The binder covers a broad surface on a methylated-DNA--[protein]-cysteine S-methyltransferase from Limisphaerales. This surface runs from an arginine-rich helix near the target's N terminus, across largely hydrophobic strands, to neighboring loops and a helix later in the chain. The binder is a 67-residue miniprotein with three helices. All structures and effects described here are computed, not measured.

Target sequence: MRNRSERREAIAGWVGPLPVETDQGCFWAWYSDCGLMALAFPDQAPAPPFEGAVPACVRRWHAQTERAVRAVLAGRTPPVCPPLDWRGATPFQREVWRTLLQIPRGEVRTYGDVARAVGRAGGARAVGRACASNPIPLLVPCHRVIGAGGSLGGFSAGSGWKRKLLALEGAAGIRL

Starting binder sequence: DLEKYRERAEKIAEKLAERYPHIPKEDYESFRSFITFAAFNFFSSFGFDDDDDDDDFVDYLERRFLR

Here is the predicted structure of the unmutated complex.
Amino acid sequence: MRNRSERREAIAGWVGPLPVETDQGCFWAWYSDCGLMALAFPDQAPAPPFEGAVPACVRRWHAQTERAVRAVLAGRTPPVCPPLDWRGATPFQREVWRTLLQIPRGEVRTYGDVARAVGRAGGARAVGRACASNPIPLLVPCHRVIGAGGSLGGFSAGSGWKRKLLALEGAAGIRL
Amino acid sequence: DLEKYRERAEKIAEKLAERYPHIPKEDYESFRSFITFAAFNFFSSFGFDDDDDDDDFVDYLERRFLR
Repeated sequence: MRNRSERREAIAGWVGPLPVETDQGCFWAWYSDCGLMALAFPDQAPAPPFEGAVPACVRRWHAQTERAVRAVLAGRTPPVCPPLDWRGATPFQREVWRTLLQIPRGEVRTYGDVARAVGRAGGARAVGRACASNPIPLLVPCHRVIGAGGSLGGFSAGSGWKRKLLALEGAAGIRL
Repeated sequence: DLEKYRERAEKIAEKLAERYPHIPKEDYESFRSFITFAAFNFFSSFGFDDDDDDDDFVDYLERRFLR
């Protein structure tokens, strides 16, 4: 039987959504007491802005998020990123997302490439699911993973954003 | 259709929130918006069938983010 206290403790201290204003629209971020939990693109769910008090640590992390998002949208490597809170992630999801973080700007990998890197040869479909469930797109660069033969593949914020990000990064080898 | 995904994401968030009826106001808004986004993000990536069981997905989100 599930303990209600445990459920309430799991969500205590969450802050968001906080806006990240950019010249390409307003992104939205949520934080826990450990770091950035999620990042939404402008088209993805404009919930009412958070109106509560923002702890000093979250204000600092949010400034880091703003700089990182703006850097990526300018085709640059972020100078700093906030700590990432991957609570609830499975070990497989964490391995996939760590692998994504290692893909340099301007490069791409296939879903199969990532599957091999995490020790799951033949696991391209499972990698795709892990990429789709990435709560922090853009900063955890799931847009750099494409299908075999250069096909674009999916992206949680839509194919238009994925194409834009890859173009900004100078990525090659993507089939139209 | 993004509107269809938003509508279902709001329904999912409401169902999950019913499991946490005593959340303080300052936590509720962040909780509700995050779960709505998480559901919307999933649906925009994978789609859904109108006949899919919402309770299975609510269980999944609870396990993923709240446990």

Each variant is made from the best design so far and compared with it.

## Variant 1: Ser44

The first edit changes serine 44 to threonine in the binder's second helix, where the serine hydrogen-bonds to the backbone of target Ser156. Predicted stability is essentially unchanged, and the starting design stays. Threonine makes the same bond, so its extra methyl group seems to add little.

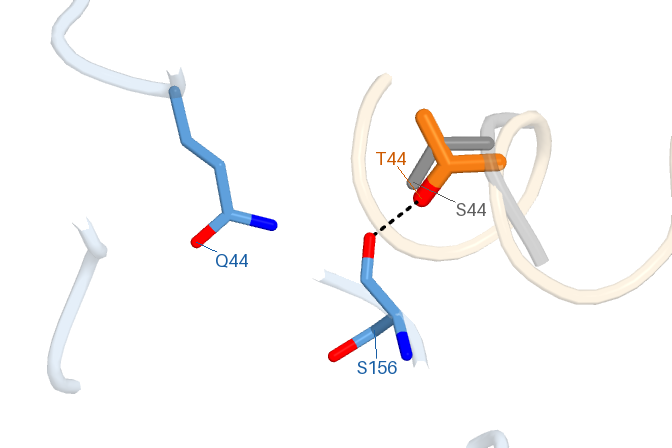
Serine 44 to threonine near target Gln44 and Ser156, with the old side chain gray, the new one orange and target residues blue. Only one of the repeated predictions is pictured each time, with dashes for its possible hydrogen bonds; the text follows the consensus of the predictions, so the two can differ.

## Variant 2: Arg67

The binder's last residue lies near target Arg7, a like charge. Changing arginine 67 to glutamate is predicted to stabilize the complex, and the edit is carried forward. Glutamate forms a salt bridge with Arg7 and touches target Met1. Elsewhere, binder Tyr20 gains contact with target Ile11 and binder Leu66 with Arg7, while two hydrogen bonds to target Ser156 disappear. Turning repulsion into attraction probably explains the gain.

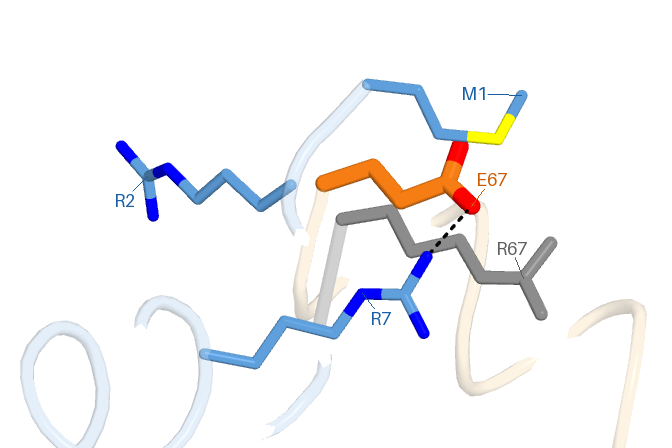
Arginine 67 to glutamate, with target Met1, Arg2 and Arg7.

## Variant 3: Ser45

This variant changes serine 45 to glutamate in the second helix, where the serine only grazes target Ala132 and Ser156. The edit is predicted to leave stability about the same and is not kept. Glutamate rests against Ala132 but finds no charged partner, and small gains and losses of contact elsewhere may cancel.

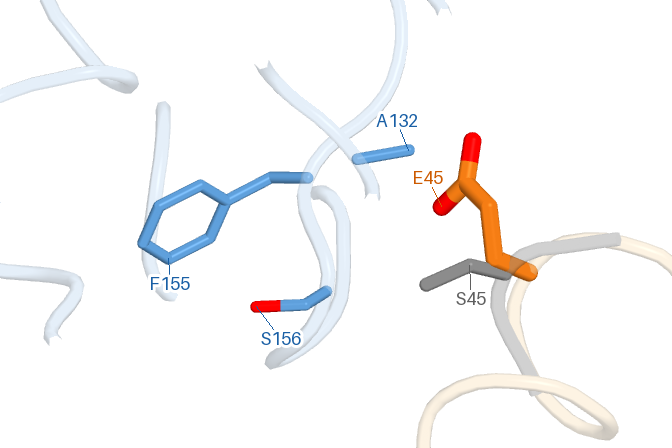
Serine 45 to glutamate, with target Ala132, Phe155 and Ser156.

## Variant 4: Tyr20, Ile23 and Phe34

Three edits come together: tyrosine 20 to valine, isoleucine 23 to serine and phenylalanine 34 to glutamine. The two loop residues lie along the target's N-terminal helix, Tyr20 against Arg7, Arg8 and Ile11, and Ile23 against Arg8. Phe34, in the second helix, meets target Trp14, Trp30, Met37 and Ala38.

The combination is predicted to destabilize the complex greatly, and no reliable pose emerges. Each edit removes hydrophobic surface, a plausible cause, but their effects cannot be separated.

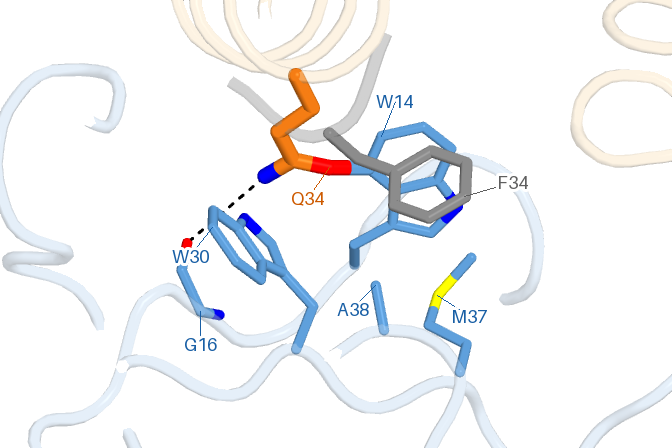
Phenylalanine 34 to glutamine, with target Trp14, Gly16, Trp30, Met37 and Ala38.

## Variant 5: Arg64

In the binder's third helix, Arg64 touches target Gly88, shares a backbone hydrogen bond with it and also bonds to the backbone of target Ser133. Changing arginine 64 to phenylalanine is predicted to destabilize the complex. The ring reaches target Gly88, Ala89, Gln93 and Trp97, but both hydrogen bonds vanish. The new packing apparently cannot replace them, and arginine stays.

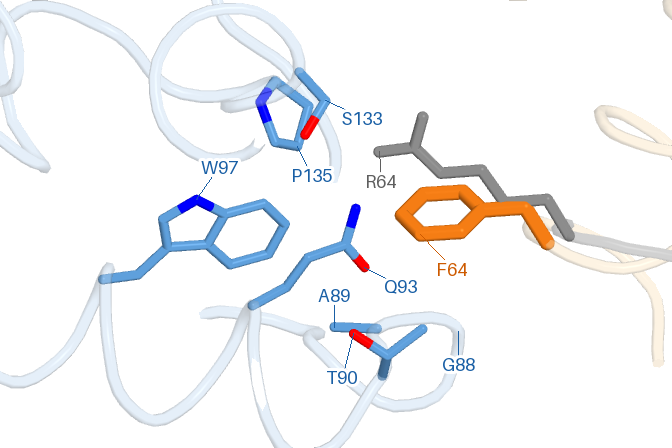
Arginine 64 to phenylalanine, with target Gly88, Ala89, Gln93, Trp97 and Ser133 among the residues drawn.

## Variant 6: Tyr20

Changing tyrosine 20 to phenylalanine removes just the hydroxyl from the binder ring that lies against target Arg7, Arg8 and Ile11. A large destabilization is predicted, with no dependable placement of the binder. The hydroxyl may suit these charged surroundings, but it had no identified hydrogen bond to the target, so the contacts do not explain the loss.

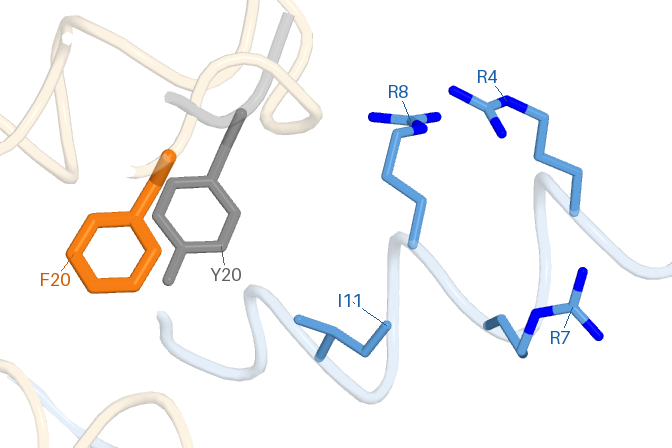
Tyrosine 20 to phenylalanine, with target Arg4, Arg7, Arg8 and Ile11.

## Variant 7: Glu62

From the binder's third helix, Glu62 forms salt bridges with target Arg4 and Arg7. The edit, glutamate 62 to valine, is predicted to destabilize the complex severely, leaving the pose uncertain. A short nonpolar side chain cannot pair with either arginine, which suggests that the negative charge helps anchor this edge.

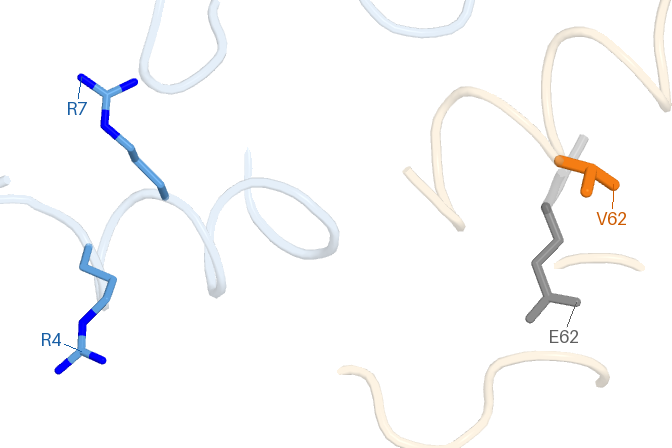
Glutamate 62 to valine, with target Arg4 and Arg7.

## Variant 8: Phe34

Changing phenylalanine 34 to tyrosine adds a hydroxyl to the binder ring nestled among target Trp14, Trp30, Met37 and Ala38. The complex is predicted to be far less stable. Tyrosine touches the same residues, so the contacts alone give no explanation. The hydroxyl may crowd the site or be buried without a partner.

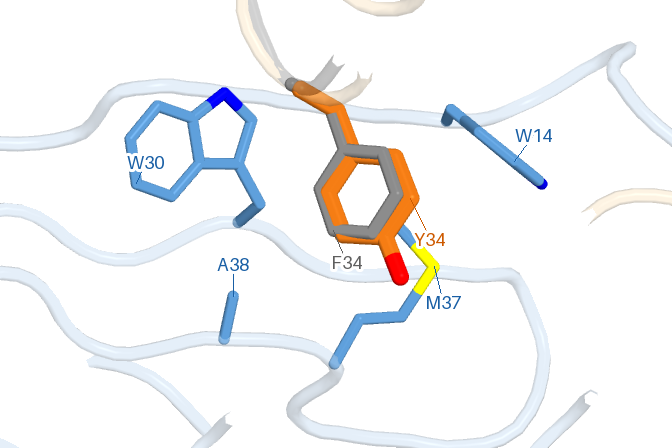
Phenylalanine 34 to tyrosine, with target Trp14, Trp30, Met37 and Ala38.

## Variant 9: Phe34

The next edit, phenylalanine 34 to tryptophan, puts a larger ring into the same hydrophobic pocket. This is predicted to destabilize the complex sharply, and the binder has no trustworthy pose. Together with the tyrosine result, it suggests a pocket with little spare room.

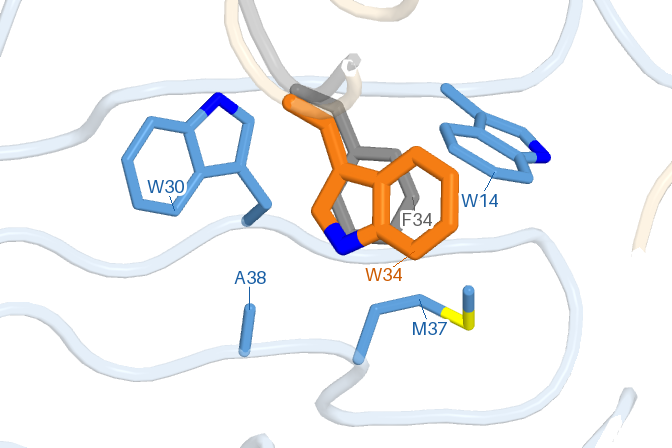
Phenylalanine 34 to tryptophan, with target Trp14, Trp30, Met37 and Ala38.

## Variant 10: Phe46, Glu62 and Glu67

This variant combines phenylalanine 46 to histidine, glutamate 62 to arginine and glutamate 67 to asparagine. Phe46, in the second helix, leans on target Arg129 and Ala132. Glu62 pairs with target Arg4 and Arg7, while Glu67 pairs with Arg7 and touches target Met1.

Together the edits are predicted to destabilize the complex greatly, with no reliable pose. Removing two acids and adding a positive charge beside the target's arginines is a likely cause, although the histidine may contribute too.

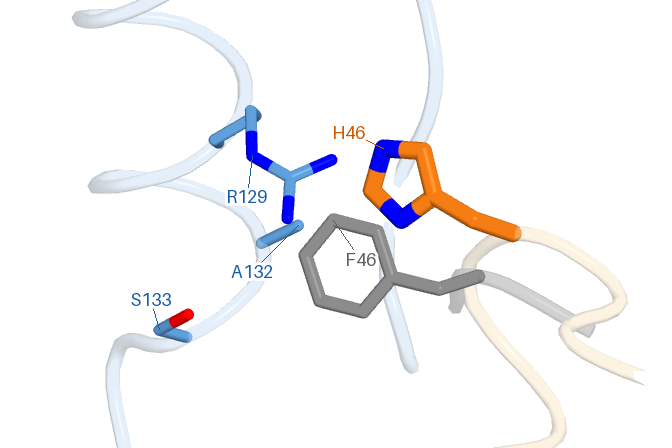
Phenylalanine 46 to histidine near target Arg129, Ala132 and Ser133, with the variant laid onto the earlier design's pose.

## Variant 11: Phe31

In the binder's second helix, Phe31 sits against target Ile11 and Trp14. When the edit is phenylalanine 31 to leucine, predicted stability falls steeply and the binder's position becomes uncertain. Leucine is also hydrophobic, so the ring's size or flat face probably matters.

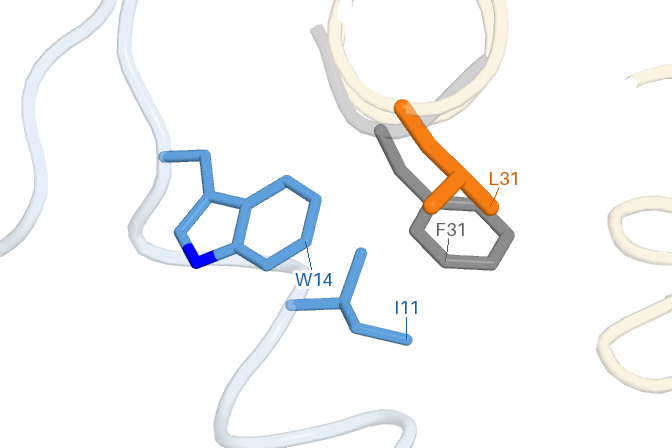
Phenylalanine 31 to leucine, with target Ile11 and Trp14.

## Variant 12: Leu2, Asp27 and Phe65

The edits are leucine 2 to arginine, aspartate 27 to glutamine and phenylalanine 65 to leucine, one in each binder helix. Leu2 has no consistent target contact, Asp27 hydrogen-bonds to the backbone of target Gly13, and Phe65 only brushes target Trp14 and Arg87.

The set is predicted to stabilize the complex, and all three edits are carried forward. The new arginine bonds to the backbone of target Asp43, the glutamine rests on target Ala12, and the leucine remains peripheral. Binder Glu26 now reaches target Phe50 and Gly52, while binder Ser30 shifts from target Trp14 and Val15 toward Phe50. The added bond and the repacking may both help, but no single edit can take the credit.

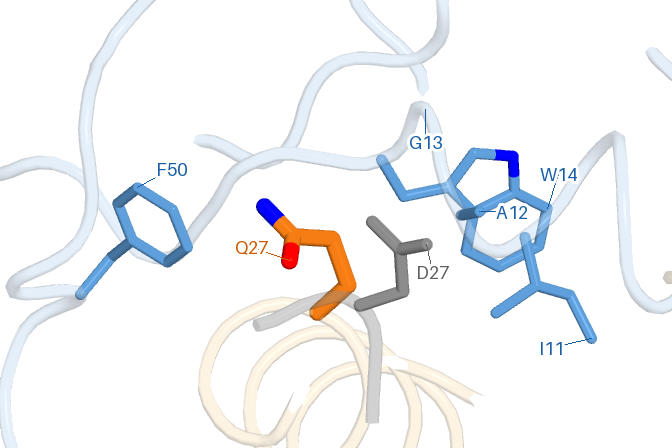
Aspartate 27 to glutamine, with target Ile11, Ala12, Gly13, Trp14 and Phe50.

## Variant 13: Phe46

Here the only edit is phenylalanine 46 to leucine, at the binder's contact with target Arg129 and Ala132. It is predicted to destabilize the complex strongly, and no clear pose results. A phenyl ring can lie against arginine's positively charged group, an interaction that leucine cannot make and that the histidine tried earlier would probably make less well.

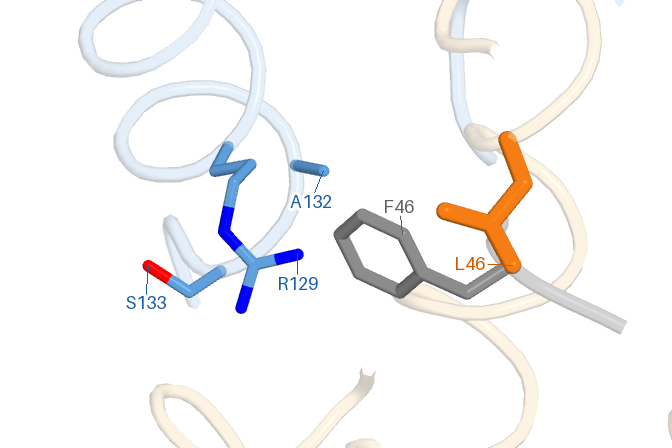
Phenylalanine 46 to leucine, with target Arg129, Ala132 and Ser133.

## Variant 14: His22

Binder His22 sits in the loop between the first two helices and scarcely contacts target Arg8. Changing histidine 22 to glycine is predicted to stabilize the complex, giving a new best design so far. No contact is gained, and binder Glu67 loses touch with target Met1, so the contacts do not account for the result. Glycine's backbone freedom may let the loop turn more easily.

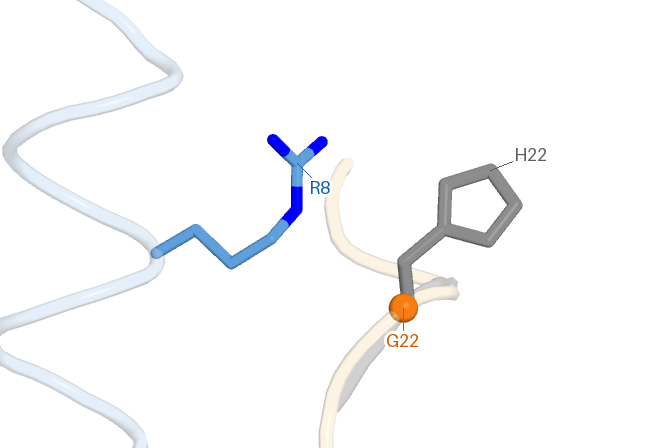
Histidine 22 to glycine, with target Arg8.

## Variant 15: Ser45

The edit serine 45 to glutamate returns in a different setting: the serine now lies against target Ala132 and hydrogen-bonds to its backbone. This time the edit is predicted to destabilize the complex. Glutamate touches target Arg129 without forming a salt bridge, and the hydrogen bond is lost. The edit was probably neutral earlier because serine had no such bond to give up.

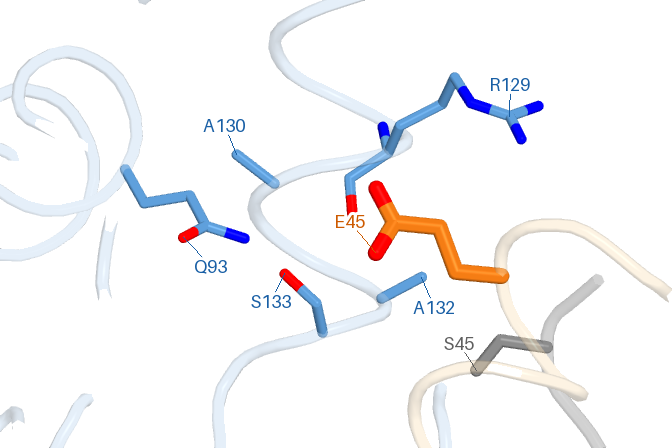
Serine 45 to glutamate, with target Gln93, Arg129, Ala130, Ala132 and Ser133.

## Variant 16: Phe34

Changing phenylalanine 34 to leucine places a smaller side chain among target Trp14, Trp30, Met37 and Ala38. The prediction is a much less stable complex. Leucine keeps the other contacts but no longer reaches Ala38. Since larger rings also fare poorly, the pocket appears closely matched to phenylalanine.

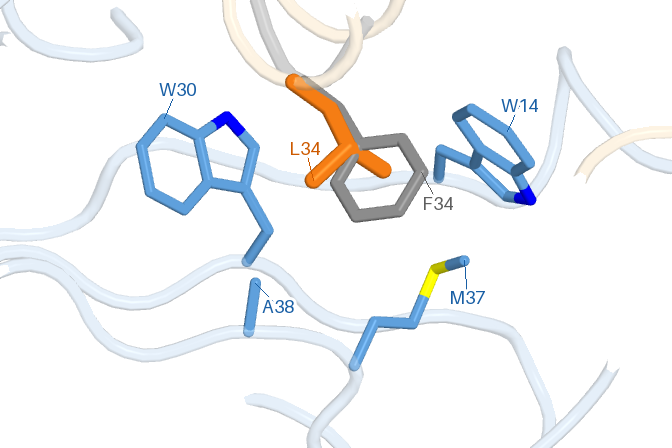
Phenylalanine 34 to leucine, with target Trp14, Trp30, Met37 and Ala38.

## Variant 17: Ser30, Phe31 and Phe37

Three edits fall in the second helix: serine 30 to tryptophan, phenylalanine 31 to methionine and phenylalanine 37 to tryptophan. Ser30 touches target Val15 and Phe50 and bonds to the backbone of target Gly16. Phe31 meets target Ile11 and Trp14, and Phe37 covers target Trp30, Ala38, Leu39, Ala40 and Gln44.

The variant is predicted to destabilize the complex greatly and yields no dependable pose. Crowding by the tryptophans and loss of the ring at position 31 are both plausible causes.

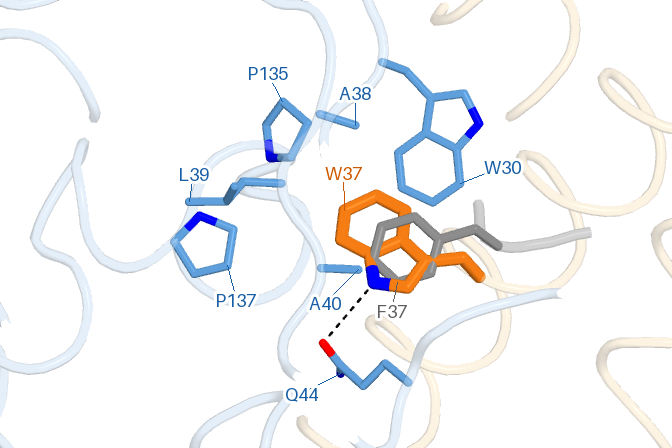
Phenylalanine 37 to tryptophan, with target Trp30, Ala38, Leu39, Ala40 and Gln44 among the residues drawn.

## The final design and what the target favors

The best design overall is variant 14, which carries arginine 67 to glutamate, leucine 2 to arginine, aspartate 27 to glutamine, phenylalanine 65 to leucine and histidine 22 to glycine. Its complex is predicted to be far more stable than the starting one, and its interface is modelled with confidence.

Final binder sequence: DREKYRERAEKIAEKLAERYPGIPKEQYESFRSFITFAAFNFFSSFGFDDDDDDDDFVDYLERRLLE

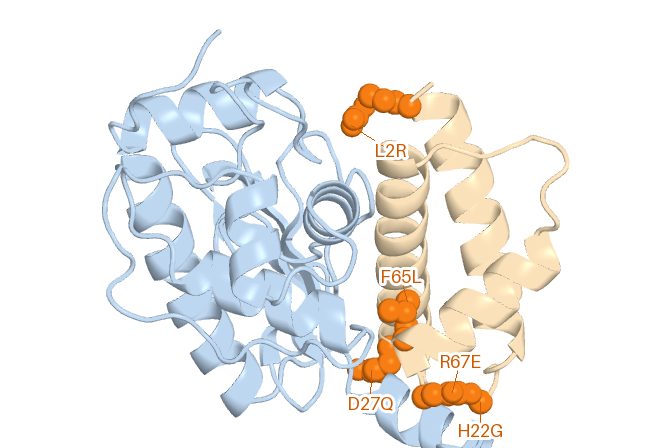
The final complex, with the target pale blue, the binder pale orange and side chains that differ from the start as orange spheres.

The predictions favor a closely fitted aromatic face on the binder's second helix: Phe31 against target Ile11 and Trp14, Phe34 in the pocket beside target Trp30, and Phe46 against target Arg129. Binder Phe37 also covers much of the target's strands, though it is never edited alone. Along the target's N-terminal helix, they favor tyrosine at binder position 20, acids at 62 and 67 to pair with the arginines, and glycine at 22 in the nearby loop. Around the rim they favor hydrogen bonds to the target's backbone, from binder Ser45, Arg64 and possibly Arg2.

The predictions argue against placing positive charge near target Arg7, trading backbone hydrogen bonds for packing, and replacing the fitted aromatic rings, even with chemically similar side chains.